The starting design was a 93-residue helical minibinder, modelled against a bacterial GDP-mannose pyrophosphatase.

Target sequence: MSDEGQESDQTIIERRFIRLVQRGRWEFVQRVNTTGVVCLFPLTVDQRVILVEQYRPPVEATVIEFPAGLAGDIAGQEEELLETAAARELLEETGYQAGQMVALGSTVSSAGLTDEAVDFFLALDLQKVGAGGGDESEKITVHEVPFAEIEDWLEEARQRGCLLDARIYAGLYFITKHIQKNG

Starting binder sequence: SSNDSPAQLAAKTPEGRRKARNARKARKLLHRLYAVEMEIIHDQNDPGKKAGFRAQLADIQAQLEALVAEGDGNPMPERMLRIIELLREQYLQ

Co-folded model of the target and the binder:
Amino acid sequence: MSDEGQESDQTIIERRFIRLVQRGRWEFVQRVNTTGVVCLFPLTVDQRVILVEQYRPPVEATVIEFPAGLAGDIAGQEEELLETAAARELLEETGYQAGQMVALGSTVSSAGLTDEAVDFFLALDLQKVGAGGGDESEKITVHEVPFAEIEDWLEEARQRGCLLDARIYAGLYFITKHIQKNG
Amino acid sequence: SSNDSPAQLAAKTPEGRRKARNARKARKLLHRLYAVEMEIIHDQNDPGKKAGFRAQLADIQAQLEALVAEGDGNPMPERMLRIIELLREQYLQ
């Protein structure tokens, strides 16, 4: 009968975009206005990967990332499927449409800090239909990098002072597997 | 204890604890629903798996309906029921 406290979370503070939650002795962060996070690993037919570069205030640096975004954060469209969100974010950030999306599964963002999950898609059969660059509030530079050159390219970005998002290496793993399976 | 915020104090009432347990259940169901969505998309060309996906969605739906019935004001269970309907329409007809 008394299952008090051990199976519930306590919101410590809630702000506009995030909340601080306590679960037992752990404190962690949740997003307030979203149902999910998607990340895409776009690969062109001629084996270029599509990366994005943007300034990230929390780390005060430019970061190299695969395209990613929130699901369910658009008012009136909160029940959007993950695949729909993925296609929208890919188009908005990079200008590409994918002819094929391959669901790769769920991962965690940073399990000591947040309960956020990120769902990965491999985006194939790409067609460039716009410029990309993000919405009006974003300044995103799009990079199209031959996969064969990716490690050198990433090292050069580091030498320029860019940070690399951890999902870069997850994407390289899945793209490598895809190429090996189909090569 | 002297560090309790107003939100922490509210969460210590019986009603607050019930709402917090239900919110935690809803988040677990959300992660499970997204995992099922990813599997449905991955196996969308395998008609032999559709019955299993329908069964998984029905189980998640039943638990979400129970949460909606408790009337906690959390919008997530109802949004997730809409996501289930979209999955059925797009992949499981």

The binder's second helix supplied most of the interface. Its Arg21, Arg24 and Arg27 faced a largely polar region that included the target's Glu7, Asp9, Arg23 and Asp115. Further along, Tyr34 and Glu37 made hydrogen bonds beside the target's Leu82, while Met38 and Ile41 rested on target strands bearing Ala103 and Phe121. The binder's fourth helix lay along the target's acidic loop from Glu78 to Leu81.

All structures and outcomes described here were computed predictions, untested by experiment.

## Candidate 1: position 37

Valine in place of the binder's Glu37 was predicted to disfavor binding strongly. The glutamate had lain against the target's Leu81 and Leu82 and hydrogen-bonded to the backbone of Leu82 and Glu83, at the start of a helix. Exposed backbone amides at such sites suit a carboxylate, and valine's inability to accept their hydrogen bonds may explain why the variant had no reliable placement.

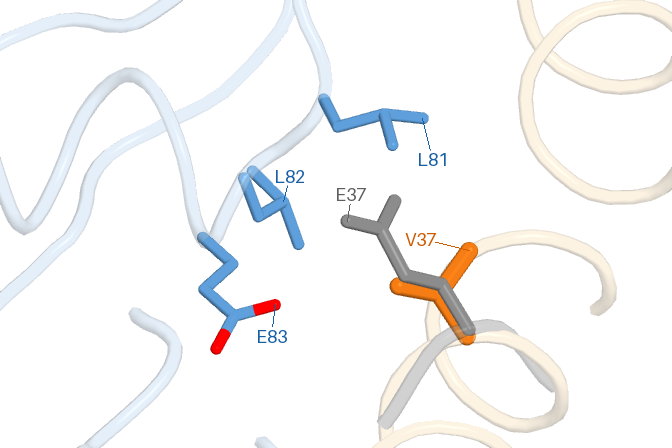
Valine (orange) in place of the binder's Glu37 (gray), overlaid on the earlier pose beside target Leu81, Leu82 and Glu83 (blue). The close-ups each come from a single predicted structure, whose polar contacts are dashed; some don't hold up in repeat predictions, and the text doesn't count them.

## Candidate 2: positions 21 and 37

With glutamate in place of Arg21 and valine in place of Glu37, the binder was expected to associate far less readily than the starting design. Arg21 had touched the target's Glu7 and Ser8, where an acid might be repelled, but the new contacts could not be assigned. The valine alone had already sufficed for a large loss.

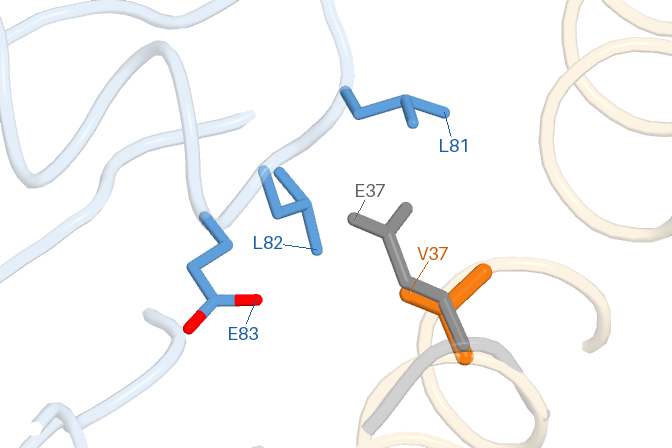
Valine in place of Glu37, with target Leu81, Leu82 and Glu83.

## Candidate 3: positions 17 and 38

Threonine in place of Arg17, with histidine in place of Met38, was a large loss for predicted binding. Arg17 had only grazed the target, whereas Met38 had nestled among its Leu82, Ala103, Gly105, Asp119 and Phe121. No dependable pose emerged. A rigid, polar ring plausibly fitted this mostly nonpolar patch poorly, although neither mutation was tested alone.

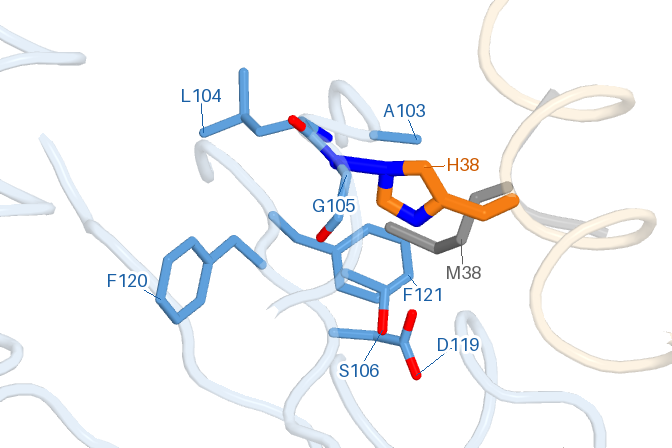
Histidine in place of Met38, with target Ala103, Gly105, Asp119 and Phe121.

## Candidate 4: positions 21 and 41

Against the starting design, valine in place of Arg21 with glutamate in place of Ile41 lost heavily on modelled binding. Ile41 had covered the target's Ala103 and Phe121, next to Glu83. A carboxylate there would face both nonpolar surface and a like charge, a possible cause of the loss, but the pose was uncertain and the valine's share unknown.

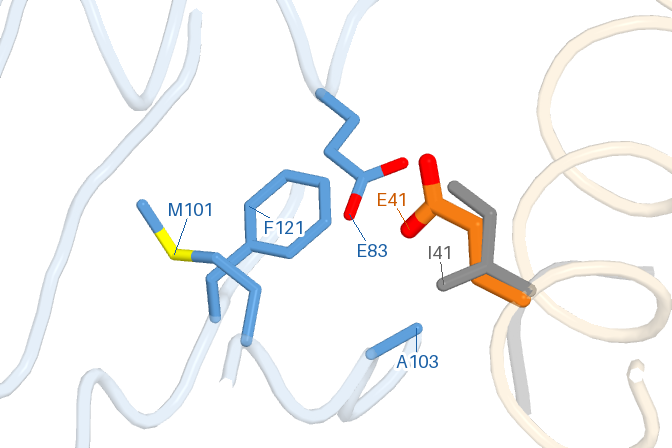
Glutamate in place of Ile41, overlaid on the earlier pose beside target Glu83, Ala103 and Phe121.

## Candidate 5: position 24

The variant with tyrosine in place of Arg24 was predicted to be a far stronger binder than the starting design. Arg24 had contacted the target's Glu7 and Asp9, but also sat close to its positively charged Arg23. Tyrosine kept these neighbours without the like charge and added Ser8. Elsewhere, the binder's Ala20 and His31 gained hydrogen bonds to the backbone of target Asp9 and Asp115, respectively, while its Gln8 left target Ile12 and its Arg27 moved clear of target Arg19. The gain may have reflected this wider resettling. This became the best design so far.

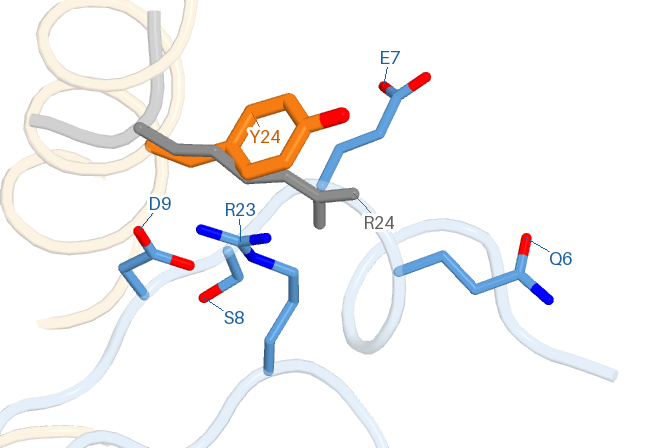
Tyrosine in place of Arg24, with target Glu7, Ser8, Asp9 and Arg23.

## Candidate 6: positions 24 and 82

Histidine in place of both Tyr24 and Arg82 of the binder disfavored predicted binding relative to the best design so far. His24 kept the tyrosine's neighbours and added hydrogen bonds to the target's Asp9 and Arg23, while His82 stayed against target Glu79. The contacts did not explain the loss, and neither mutation was kept.

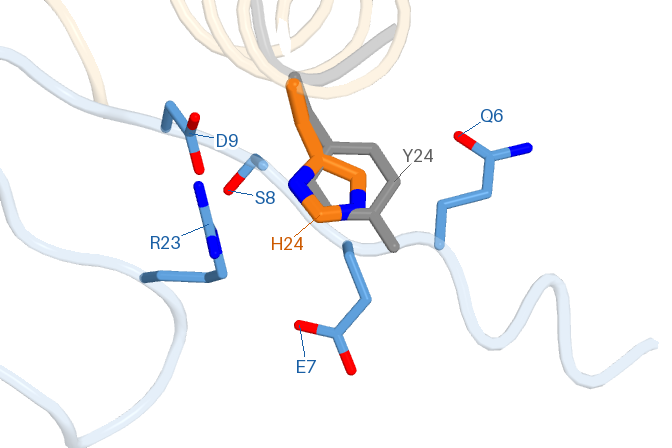
Histidine in place of Tyr24, with target Glu7, Ser8, Asp9 and Arg23.

## Candidate 7: position 44

With arginine in place of Gln44, the binder was expected to associate more readily than the best design so far. The glutamine, in a loop beyond the second helix, had made no lasting contact. Arginine formed a salt bridge with the target's Glu83 and a hydrogen bond to its Met101 backbone, and the binder's Gln90 also met target Leu81. A longer, positive side chain apparently extended the interface, and the mutation was carried forward.

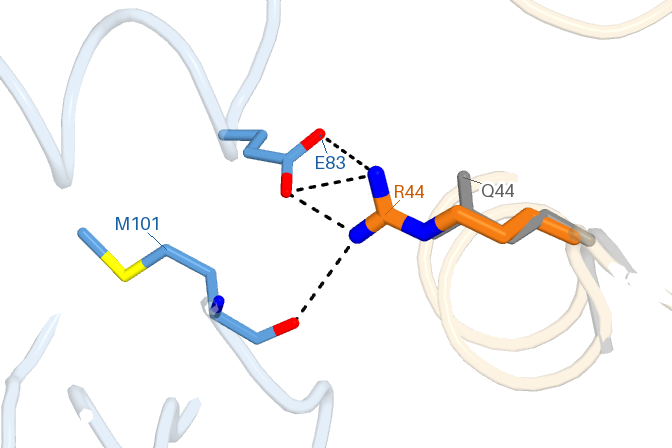
Arginine in place of Gln44, with target Glu83 and Met101.

## Candidate 8: position 21

Leucine in place of Arg21 was about neutral for computed binding. In the best design so far, the arginine only brushed the target's Glu7 and Ser8, and leucine settled against Glu7. This peripheral position seemed to contribute little either way, and Arg21 stayed.

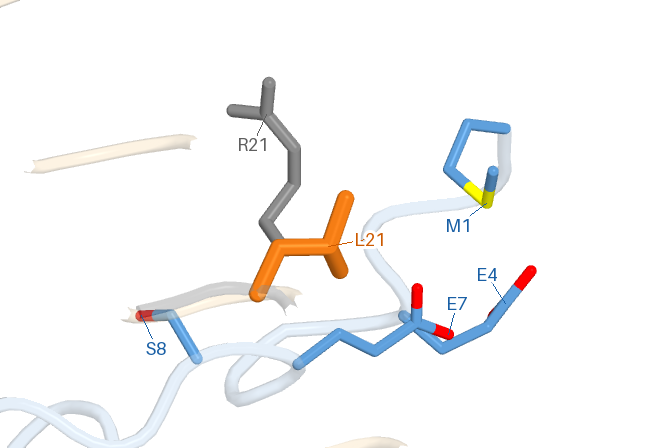
Leucine in place of Arg21, with target Glu4, Glu7 and Ser8.

## Candidate 9: position 37

Against the best design so far, tryptophan in place of Glu37 lost by a wide margin on predicted binding. The variant could not be placed with confidence. The bulky ring could not reproduce the glutamate's acceptance of a hydrogen bond from the target's Leu82 backbone, and it may also have crowded the site.

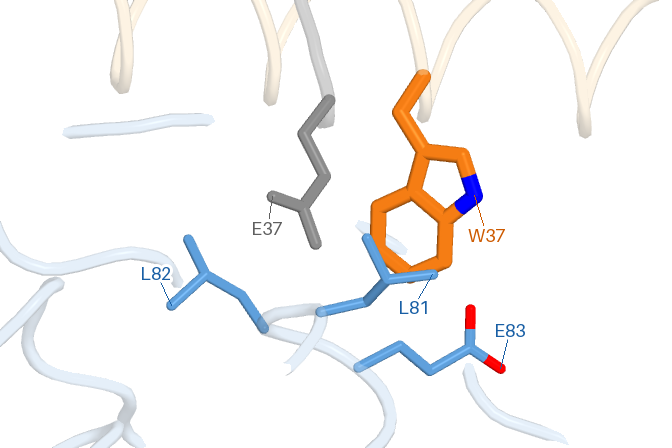
Tryptophan in place of Glu37, with target Leu81, Leu82 and Glu83.

## Candidate 10: positions 34 and 86

The variant with arginine in place of Tyr34 and lysine in place of Leu86 was modelled as a stronger binder than the best design so far. Like the tyrosine, Arg34 hydrogen-bonded to the target's Thr35 and touched Leu82, but it also bonded to the backbone of Thr35 and Glu80. Lys86 kept the leucine's contacts with target Glu79 and Leu81 and added a salt bridge to Glu79. Both cations plausibly suited the acidic surroundings, though their contributions could not be separated. Both were carried forward.

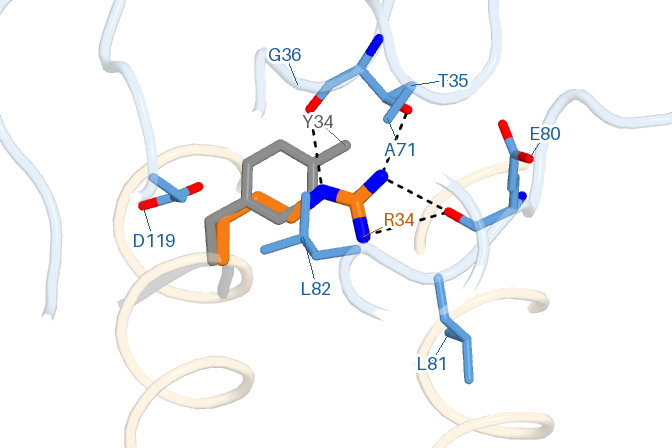
Arginine in place of Tyr34, with target Thr35, Glu80 and Leu82.

## Candidate 11: position 34

Leucine in place of the newly installed Arg34 was predicted to disfavor binding strongly, and it left no trustworthy pose. Tyrosine and arginine had both reached the target's Thr35 with a hydrogen bond. Leucine is shorter and has no polar group, which suggested that nonpolar contact alone was insufficient here.

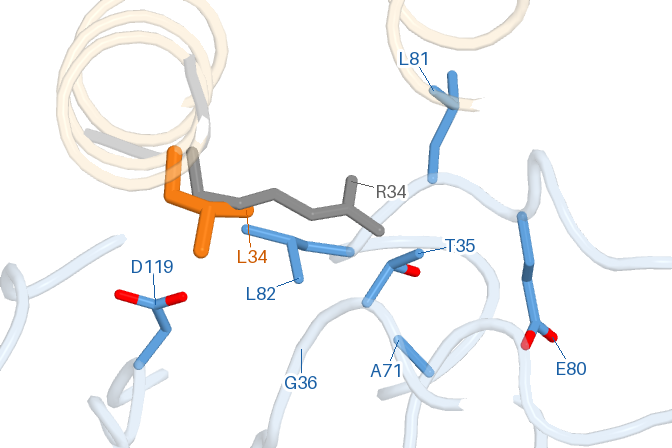
Leucine in place of Arg34, overlaid on the earlier pose beside target Thr35, Glu80 and Leu82.

## Candidate 12: position 76

With glutamine in place of Met76, the binder was expected to associate about as readily as the best design so far. The methionine, on the fourth helix, had leaned on the target's Thr35, whereas glutamine only skimmed Thr34 and Thr35. That contact appeared dispensable, but Met76 was retained.

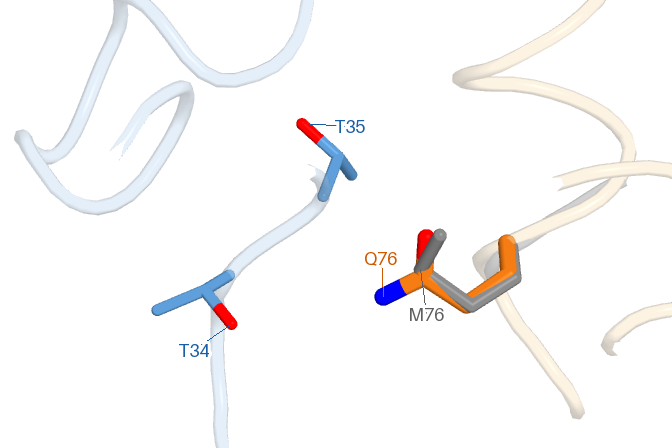
Glutamine in place of Met76, with target Thr34 and Thr35.

## Candidate 13: positions 38 and 83

Arginine in place of Met38, with lysine in place of Ile83, was a loss for predicted binding against the best design so far. Arg38 gained a hydrogen bond to the target's Ser106 and a salt bridge with Asp119, but gave up Leu82, Ala103 and Phe121. The binder's Arg34 also shifted from target Thr35 to Asp119, while Lys83 kept target Glu79 and added Leu81. The new polar bonds perhaps failed to repay the lost packing, although the lysine's effect was not isolated.

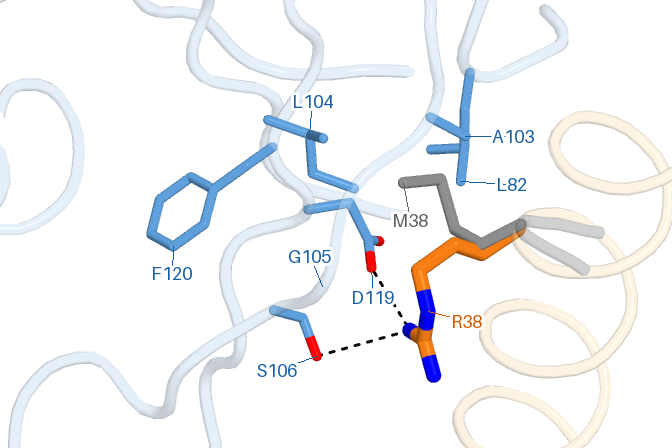
Arginine in place of Met38, with target Leu82, Gly105, Ser106 and Asp119.

## Candidate 14: position 79

Against the best design so far, methionine in place of the binder's Arg79 roughly tied on computed binding. Arginine had rested against the target's Glu78 without a salt bridge, and methionine reached Thr35 and Glu79 as well. The broader contact brought no evident advantage, and the mutation was dropped.

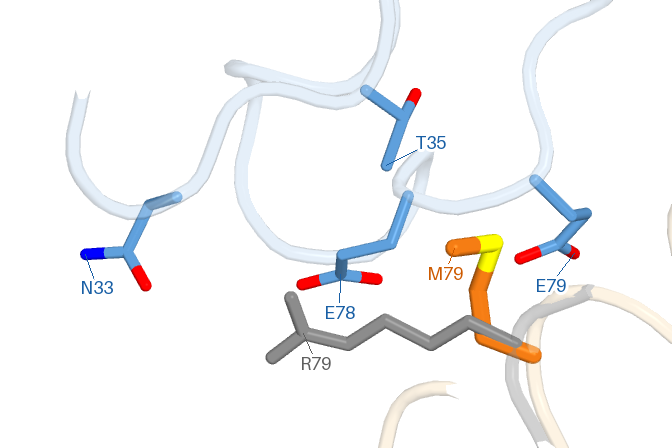
Methionine in place of Arg79, with target Thr35, Glu78 and Glu79.

## Candidate 15: positions 24 and 87

The variant with arginine in place of Tyr24 and isoleucine in place of Leu87 was predicted to bind about as well as the best design so far. Arg24 again sat near the target's Arg23, and Ile87 had only a slight hold on target Leu81. The binder's Arg17 gained a possibly compensating salt bridge with target Glu4. The contacts did not fully explain why tyrosine, so helpful earlier, could be spared here. Neither mutation was adopted.

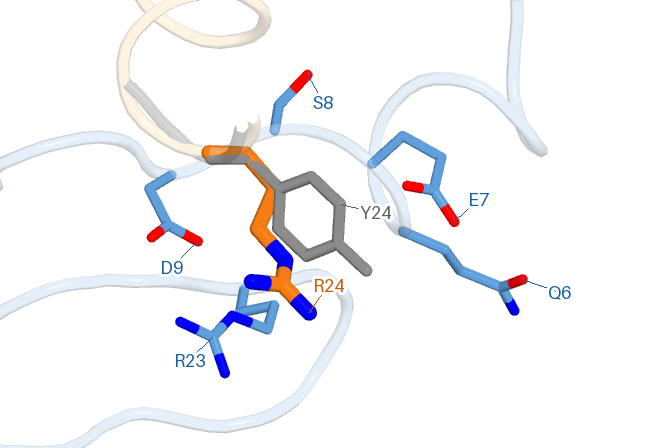
Arginine in place of Tyr24, with target Glu7, Ser8, Asp9 and Arg23.

## Candidate 16: position 37

Arginine in place of Glu37 disfavored modelled binding relative to the best design so far. It formed a salt bridge with the target's Asp119 and bonded to the Thr35 backbone, but the hydrogen bond to the Leu82 backbone disappeared, and the binder's Arg34 lost its grip on Thr35. As with valine and tryptophan, the missing carboxylate probably mattered, though the new bonds may have softened the loss.

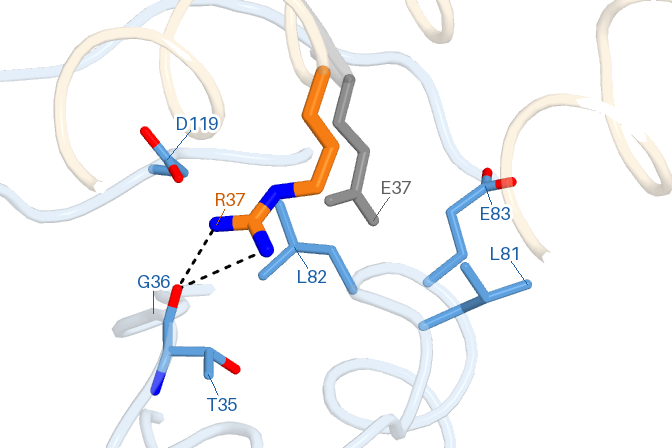
Arginine in place of Glu37, with target Thr35, Leu82 and Asp119.

## Candidate 17: position 27

Methionine in place of Arg27 was essentially neutral for predicted binding against the best design so far, and it was not kept. Contact with the target's Gln30 survived, while the salt bridge with Asp115 was lost. That bridge may have been worth little, as often happens when water competes for the charges.

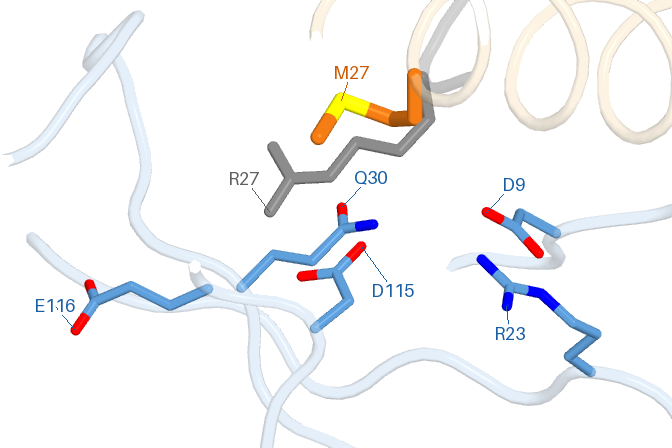
Methionine in place of Arg27, with target Gln30 and Asp115.

## The final design

Candidate 10 was the best overall and was predicted to bind far better than the start. It carried tyrosine in place of Arg24, arginine in place of both Tyr34 and Gln44, and lysine in place of Leu86.

Final binder sequence: SSNDSPAQLAAKTPEGRRKARNAYKARKLLHRLRAVEMEIIHDRNDPGKKAGFRAQLADIQAQLEALVAEGDGNPMPERMLRIIEKLREQYLQ

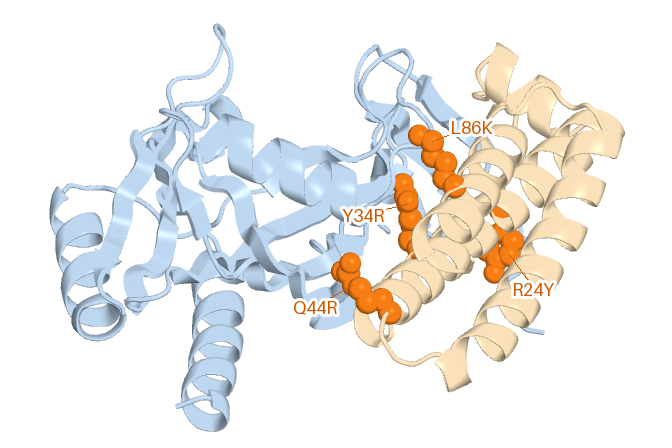
The whole final complex, with the target pale blue, the binder pale orange and the side chains that differ from the start as orange spheres.

The predictions favored an interface centred on the binder's second helix: glutamate at 37 to meet the target's Leu82 backbone, and a long hydrogen-bonding side chain at 34 to reach target Thr35. They also favored nonpolar methionine at 38 and isoleucine at 41 over target Ala103 and Phe121, although that evidence came from paired mutations.

Around this centre, they favored arginine at 44 facing target Glu83 and, together with Arg34, lysine at 86 facing target Glu79. Tyrosine was the best-supported choice at 24, though its advantage appeared to depend on the rest of the design. Binder positions 21, 27, 76 and 79 tolerated the single mutations tried.

The changes to avoid, on these predictions, were replacing Glu37, putting a shorter nonpolar residue at 34, and probably introducing polar or charged groups at 38 or 41. New salt bridges accompanied gains when the central contacts survived, and losses when those contacts were displaced.